Scientist: The target is a ribosomal protein of the L7Ae/L30e/S12e/Gadd45 family from the Terrabacteria group, possibly just one domain.

Its sequence is: MLKPLGIANSARKLVSGTDFVVDAIRSNKAKLVFLANDASDNTKKKVRDKASFYGVEIIEDFDTNSLSKEIGKKNIKAIAIIDQGFANMFKK

The starting nanobody is: EVQLVESGGGLVQAGGSLRLSCVASGIITDDTIHAWYRQPPGNERDWVATIYKEYILYADSVKGRFTVSRDNAKNTLYLQMNSLEPEDTATYYCWDDDNKIWGQGTLVTVSS

In silico complex, binder last:
């Protein structure tokens, strides 16, 4: 369920790209992380390890294409929501 | 085809209020994600507010002054704007995220 991802992007309430996502996790800005389920093992390990260490929830239900399309980009393997209000909209 | 038509814009003095309406030609449900954006003269379109189910979010610059609401029976989205400031001058757009449709916009001018 990616519904509000495009709006979060235009509102500047997310960061995209593996390195930016890791930085957001380390700085306690990341409230929720999307990790592409078809990302490389190295990318998955990098993001998972940081998210686990800092206690940030990861959603891995979507592939690179789905994540990238929702924010109008290409080859995005990871996205971090940096606003708690938007992060809550992805709850089931 | 879904269309969105905004209305309610106009000229208002600083400190004043306006209520914008966005009428959809199709059916609106709580599962529909709607947003208000605004485009100040000569600038890019900025997010103002989002409504989705019970979730209502506002940009920091309008929080406490603007209220979004939705009347599903009338297929209408509202933006109540209070305590308007000159920097609120912009064309305001309604957005339907499910259908990826913009309205035509309604101009709000706030005089100092």
């Amino acid at each position: 369920m990616l519904k509000p991802l495009g709006i979060a992007n235009s509102a500047r309430k997310l960061v995209s790209g593996t390195d930016f996502v890791v930085d957001a996790i380390r700085s306690n800005k990341a409230k929720l992380v999307f990790l592409a389920n078809d990302a490389s093992d190295n990318t998955k390990k990098k993001v998972r390890d940081k998210a686990s260490f800092y206690g940030v929830e990861i959603i891995e239900d979507f592939d690179t294409n789905s994540l990238s399309k929702e924010i109008g980009k290409k080859n995005i393997k990871a996205i971090a929501i940096i606003d708690q209000g938007f992060a809550n909209m992805f709850k089931k | 085809e879904v269309q969105l038509v905004e209305s309610g814009g106009g000229l208002v003095q600083a400190g004043g209020s306006l209520r914008l309406s966005c009428v959809a030609s199709g059916i609106i449900t709580d599962d529909t994600i709607h947003a208000w954006y605004r485009q100040p003269p000569g600038n890019e379109r900025d997010w103002v507010a989002t409504i989705y189910k019970e979730y209502i979010l506002y940009a920091d610059s309008v929080k406490g002054r603007f209220t979004v609401s939705r009347d599903n029976a009338k297929n209408t989205l509202y933006l109540q704007m209070n305590s308007l400031e000159p920097e609120d001058t912009a064309t305001y757009y309604c957005w339907d995220d499910d259908n990826k449709i913009w309205g035509q916009g309604t101009l709000v001018t706030v005089s100092s």

Where do they meet?

Colleague: On helices and loops near both ends of the target chain. All structures and binding effects here are computed estimates, untested by experiment. Numbering is sequential along each chain, not an antibody scheme, and residues are the nanobody's unless marked as the target's.

Scientist: What do I33V and L57F do?

Colleague: I33 in CDR1 touches target K3 and P4, while L57 in CDR2 lies against target G85, F86 and M89. The variant is far less likely to bind, by the model, and has no reliable placement. Phenylalanine may be too bulky here.

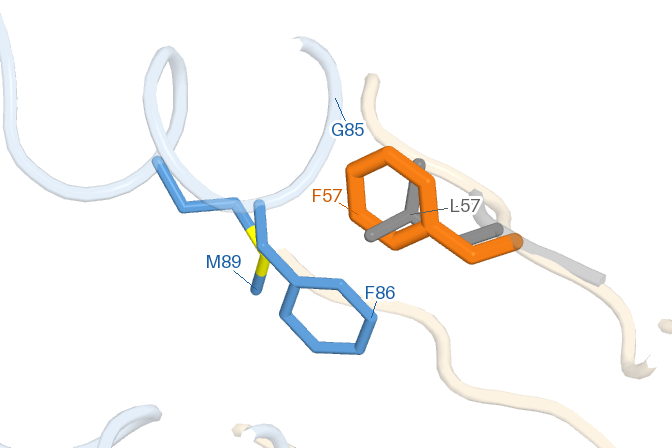
L57F beside target G85, F86 and M89, with the old side chain gray, the new orange and target residues blue. In every panel, a dashed line is a polar contact in that particular model; the text goes by what most predictions agree on, which may be fewer bonds.

Scientist: And I33V with Y55N?

Colleague: I33 again starts against target K3 and P4; Y55 in CDR2 rests on target N88 and M89. The pair is predicted to be beneficial and becomes the working design. V33 keeps target K3, N55 and T50 touch target M89, and K100 forms a salt bridge with target E70. Smaller side chains may seat better, though neither mutation earns separate credit.

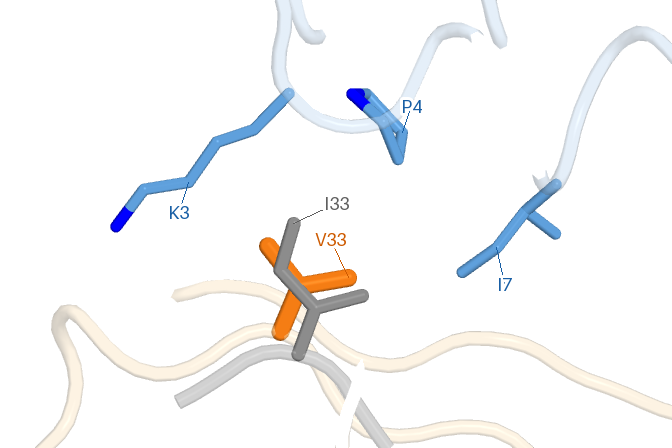
I33V beside target K3, P4 and I7.

Scientist: How about T50F and D97V?

Colleague: T50 in CDR2 touches target M89; D97 in CDR3 touches target I7, near the like-charged target E70. The predicted effect is strongly negative, with no dependable pose. A ring at 50 might crowd the interface.

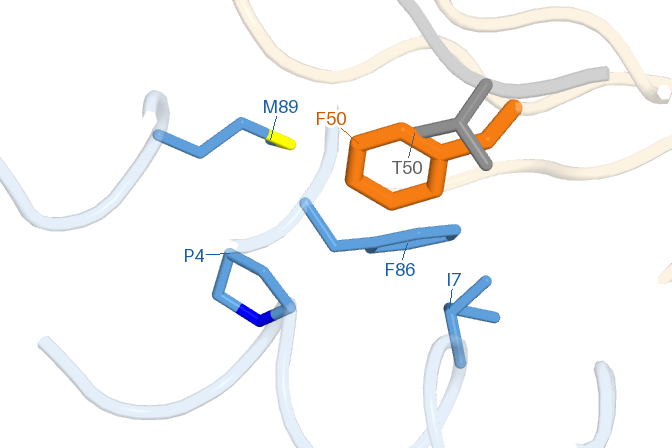
T50F with target P4, I7, F86 and M89.

Scientist: Y52W with L57V?

Colleague: Y52 in CDR2 meets target M89, and L57 covers target G85, F86 and M89. This is predicted to be neutral, so the working design stays. W52 adds target K3 and P4, and V57 keeps leucine's partners. Losses elsewhere, including K100's salt bridge, may offset the gains.

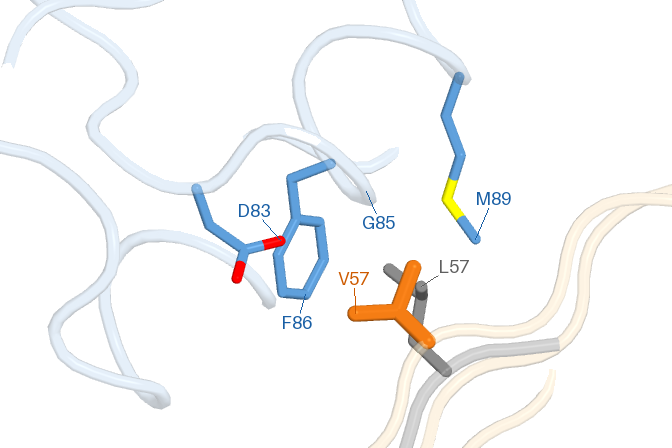
L57V near target D83, G85, F86 and M89.

Scientist: What happens with D31Q and Y52T?

Colleague: D31 in CDR1 makes a backbone hydrogen bond to target K3, and Y52 touches target M89. The variant is inferior by the score. Q31 only grazes the lysine; T52 retains target M89, but T50 loses it. Either loss could matter.

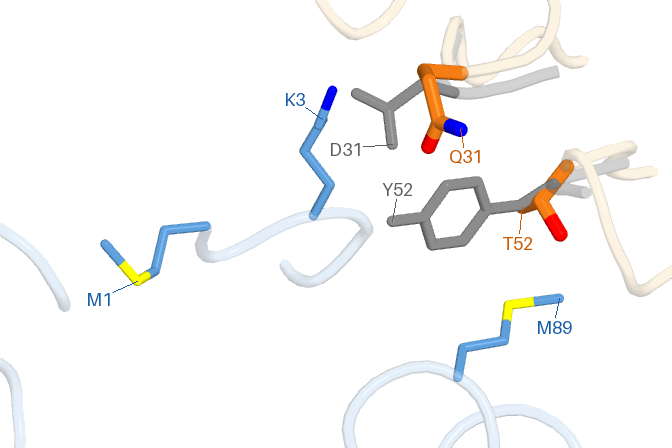
Y52T and D31Q with target M1, K3 and M89.

Scientist: And D31L with A35Q?

Colleague: D31 bonds to target K3, while A35, also in CDR1, scarcely reaches target I7. These mutations are predicted to destabilize the complex greatly. L31 loses the bond, Q35 merely brushes the target, and framework W47 loses target I7. Glutamine may disturb neighboring packing.

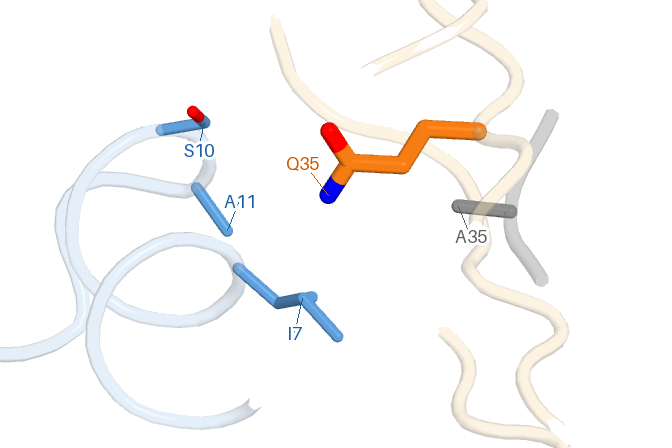
A35Q beside target I7, S10 and A11.

Scientist: What about H34N, L57A and D97H together?

Colleague: H34 in CDR1 has no persistent contact, L57 covers target G85, F86 and M89, and D97 touches target I7. The variant is superior by the score and becomes the working design. N34 makes no lasting contact either, A57 keeps target G85 and F86, and H97 adds a hydrogen bond to target K3's backbone. V33 and Y52 gain target P4, although Y37 and W95 lose contacts. Removing a negative charge near target E70 may help, but the contributions are inseparable.

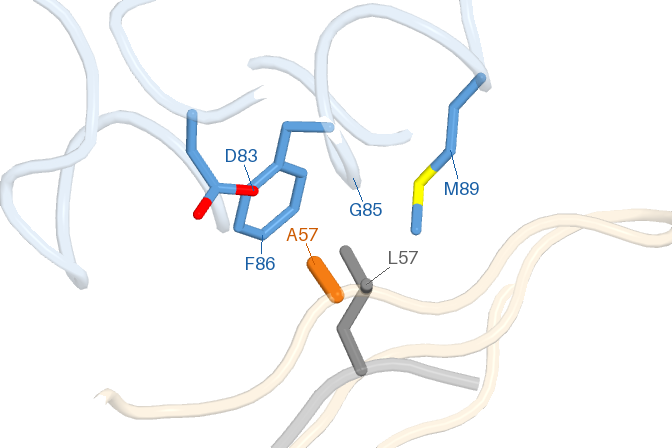
L57A with target D83, G85, F86 and M89.

Scientist: How do D31N, V33I and D98N fare?

Colleague: D31 and CDR3's D98 now both form salt bridges with target K3, and V33 touches target K3 and P4. The predicted effect is negative. I33 keeps valine's partners, but both bridges vanish, suggesting that neutral amides cannot replace the charges around this lysine.

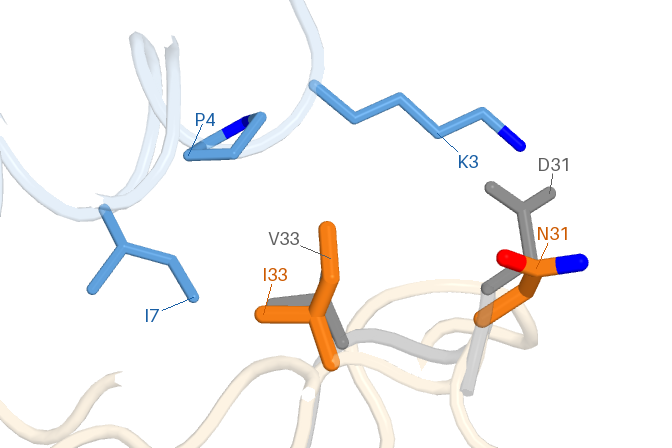
V33I and D31N near target K3, P4 and I7.

Scientist: N55Y and A57Y?

Colleague: N55 touches target N88 and M89, hydrogen-bonding to the former's backbone; A57 sits on target G85 and F86. The pair is predicted to be strongly deleterious. Y57 gains a hydrogen bond to target D83, but Y55 lacks the backbone bond and Y52 loses target M89. The added bulk probably displaces neighbors.

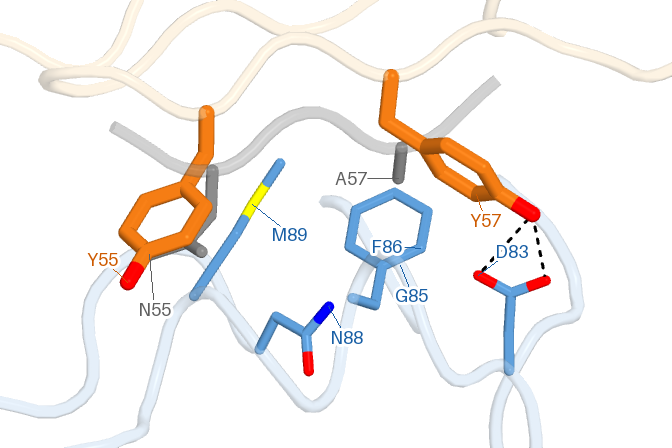
A57Y and N55Y with target D83, G85, F86, N88 and M89.

Scientist: What comes of Y52D, N55Q and H97V?

Colleague: Y52 spans target P4 and M89, while N55 and H97 bond to the backbone at target N88 and K3, respectively. The variant is far inferior by the score. All three replacements still touch the target, but both hydrogen bonds disappear, as does D31's salt bridge. Placing aspartate against nonpolar residues may add a penalty.

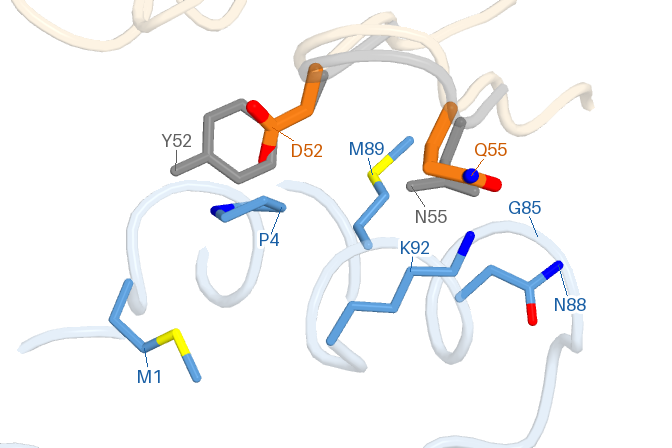
N55Q and Y52D with target M1, P4, G85, N88, M89 and K92.

Scientist: And E54G with I56V?

Colleague: Both lie in CDR2: E54 has no lasting contact, and I56 skims target G85 and M89. By the model, this variant is more likely to bind, and it becomes the working design. Their contacts stay the same, while D98 gains packing against target K3. That leaves the gain largely unexplained; glycine might ease the loop's turn.

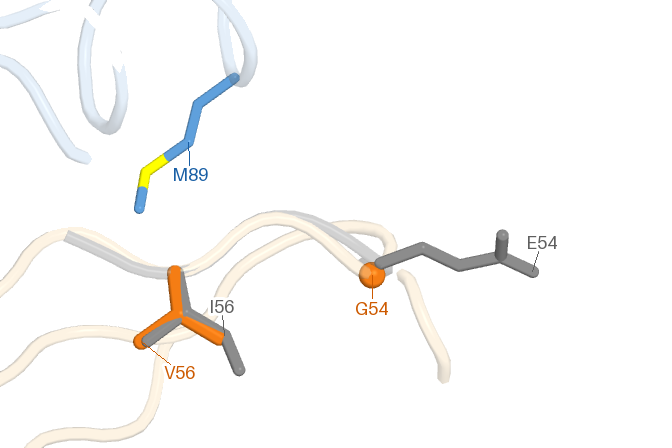
I56V and E54G with target M89.

Scientist: What do V33G and T50E do?

Colleague: V33 rests on target K3 and P4, and T50 on target F86 and M89. The predicted effect is strongly negative, and no convincing arrangement emerges. Plausibly, glycine removes packing while glutamate buries a charge in a hydrophobic patch.

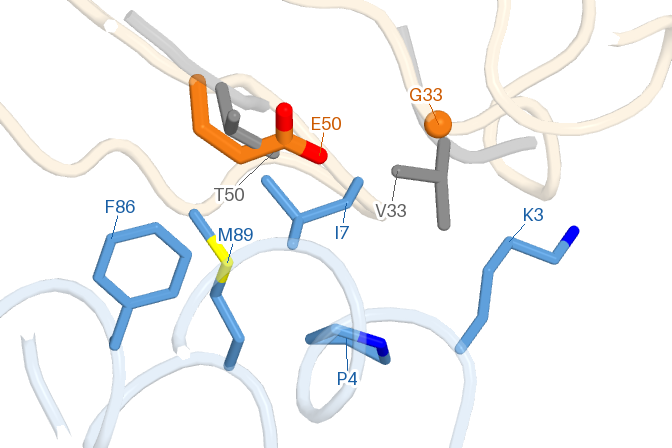
T50E and V33G with target K3, P4, I7, F86 and M89.

Scientist: D31Q with Y52S?

Colleague: D31 holds target K3 by a backbone hydrogen bond and a salt bridge; Y52 spans target P4 and M89. The pair is predicted to be deleterious. Q31 keeps only the hydrogen bond, and S52 only target M89. Lost charge and shorter reach may both contribute.

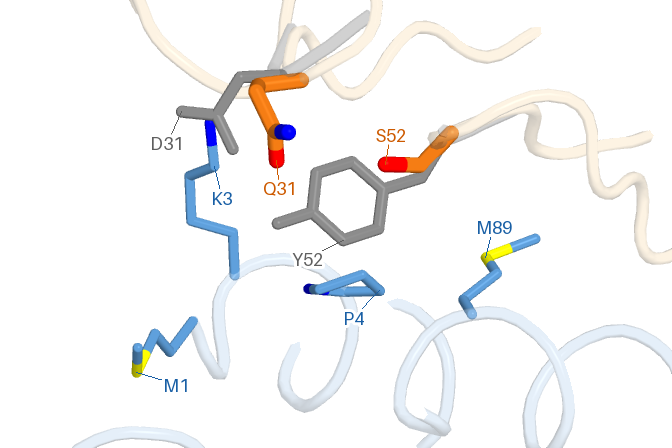
Y52S and D31Q near target M1, K3, P4 and M89.

Scientist: How about Y52F and N55R?

Colleague: Y52 touches target P4 and M89, and N55 target N88 and M89. The predicted effect is neutral, leaving the working design unchanged. Both replacements preserve those contacts, including the backbone bond from 55, though D31's salt bridge goes. Tyrosine's hydroxyl seems dispensable.

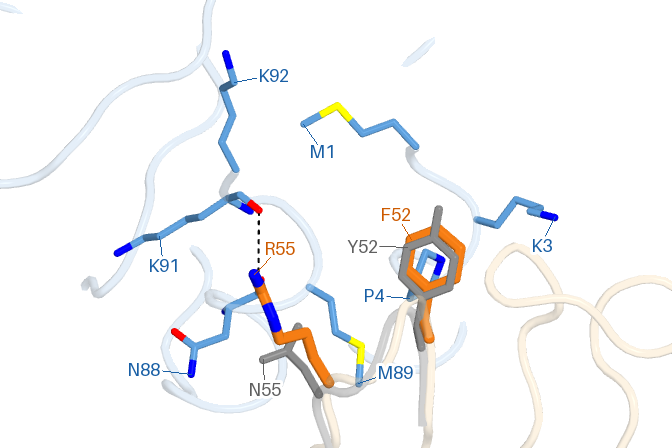
N55R and Y52F with target M1, K3, P4, N88, M89, K91 and K92.

Scientist: Y52R and H97R?

Colleague: Y52 lies across target P4 and M89, while H97 engages target I7 and target K3's backbone. The mutations are predicted to destabilize the complex severely, leaving no trustworthy pose. Two long cations near that lysine may bring repulsion or crowding.

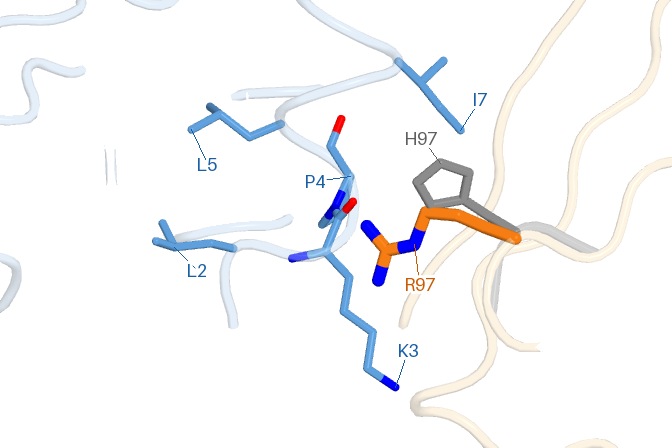
H97R, overlaid on the earlier design's pose, with target L2, K3, P4, L5 and I7.

Scientist: And Y52T with A57P?

Colleague: Y52 contacts target P4 and M89, and A57 target G85 and F86. The variant is much less likely to bind, by the model, and its placement is uncertain. Proline may distort the backbone, compounding the loss of the aromatic ring.

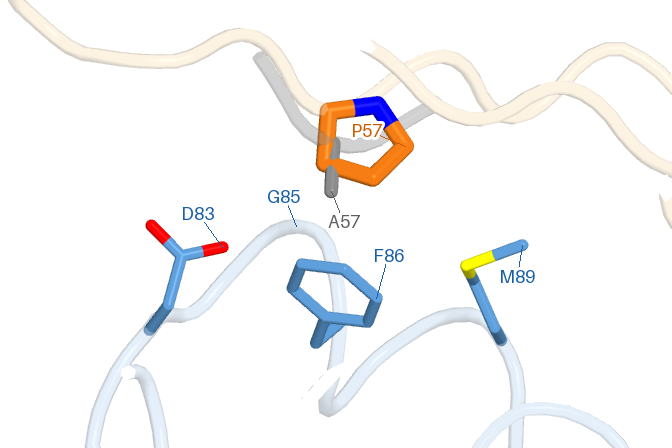
A57P beside target D83, G85, F86 and M89.

Scientist: Which design is best overall?

Colleague: The one carrying I33V, H34N, E54G, Y55N, I56V, L57A and D97H. It is far superior to the start by the score, with a confidently predicted interface.

Its sequence is: EVQLVESGGGLVQAGGSLRLSCVASGIITDDTVNAWYRQPPGNERDWVATIYKGNVAYADSVKGRFTVSRDNAKNTLYLQMNSLEPEDTATYYCWDHDNKIWGQGTLVTVSS

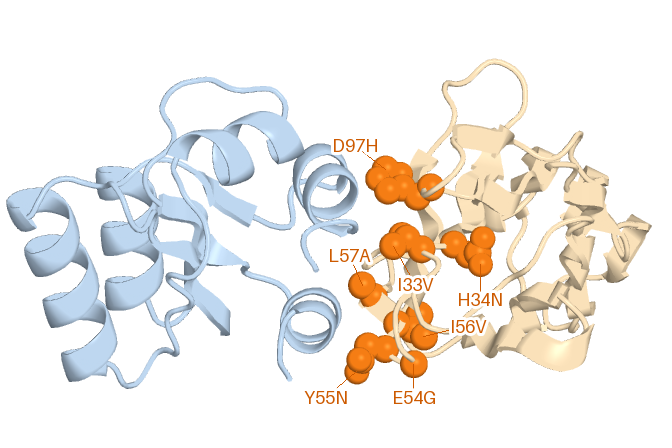
The final complex, with the target pale blue, the nanobody pale orange and side chains differing from the start as orange spheres.

Scientist: So what does this target want from a binder?

Colleague: The predictions favor acidic D31 and D98 around target K3, with hydrogen bonds to the target backbone from H97 and from asparagine or arginine at 55. The nonpolar surface of target P4, I7, F86 and M89 suits compact V33 and T50, an aromatic ring at 52 and a small residue such as alanine at 57. The framework contributes too: W47 covers target I7, A11, K13 and F86, while D60 and K63 pair with target K13 and D83.

Because mutations come in groups, these preferences are inferences. The predictions argue against removing the acids at 31 and 98, and against glycine at 33, bulk or charge at 50, nonaromatic residues at 52, aromatics or proline at 57, and valine or arginine at 97.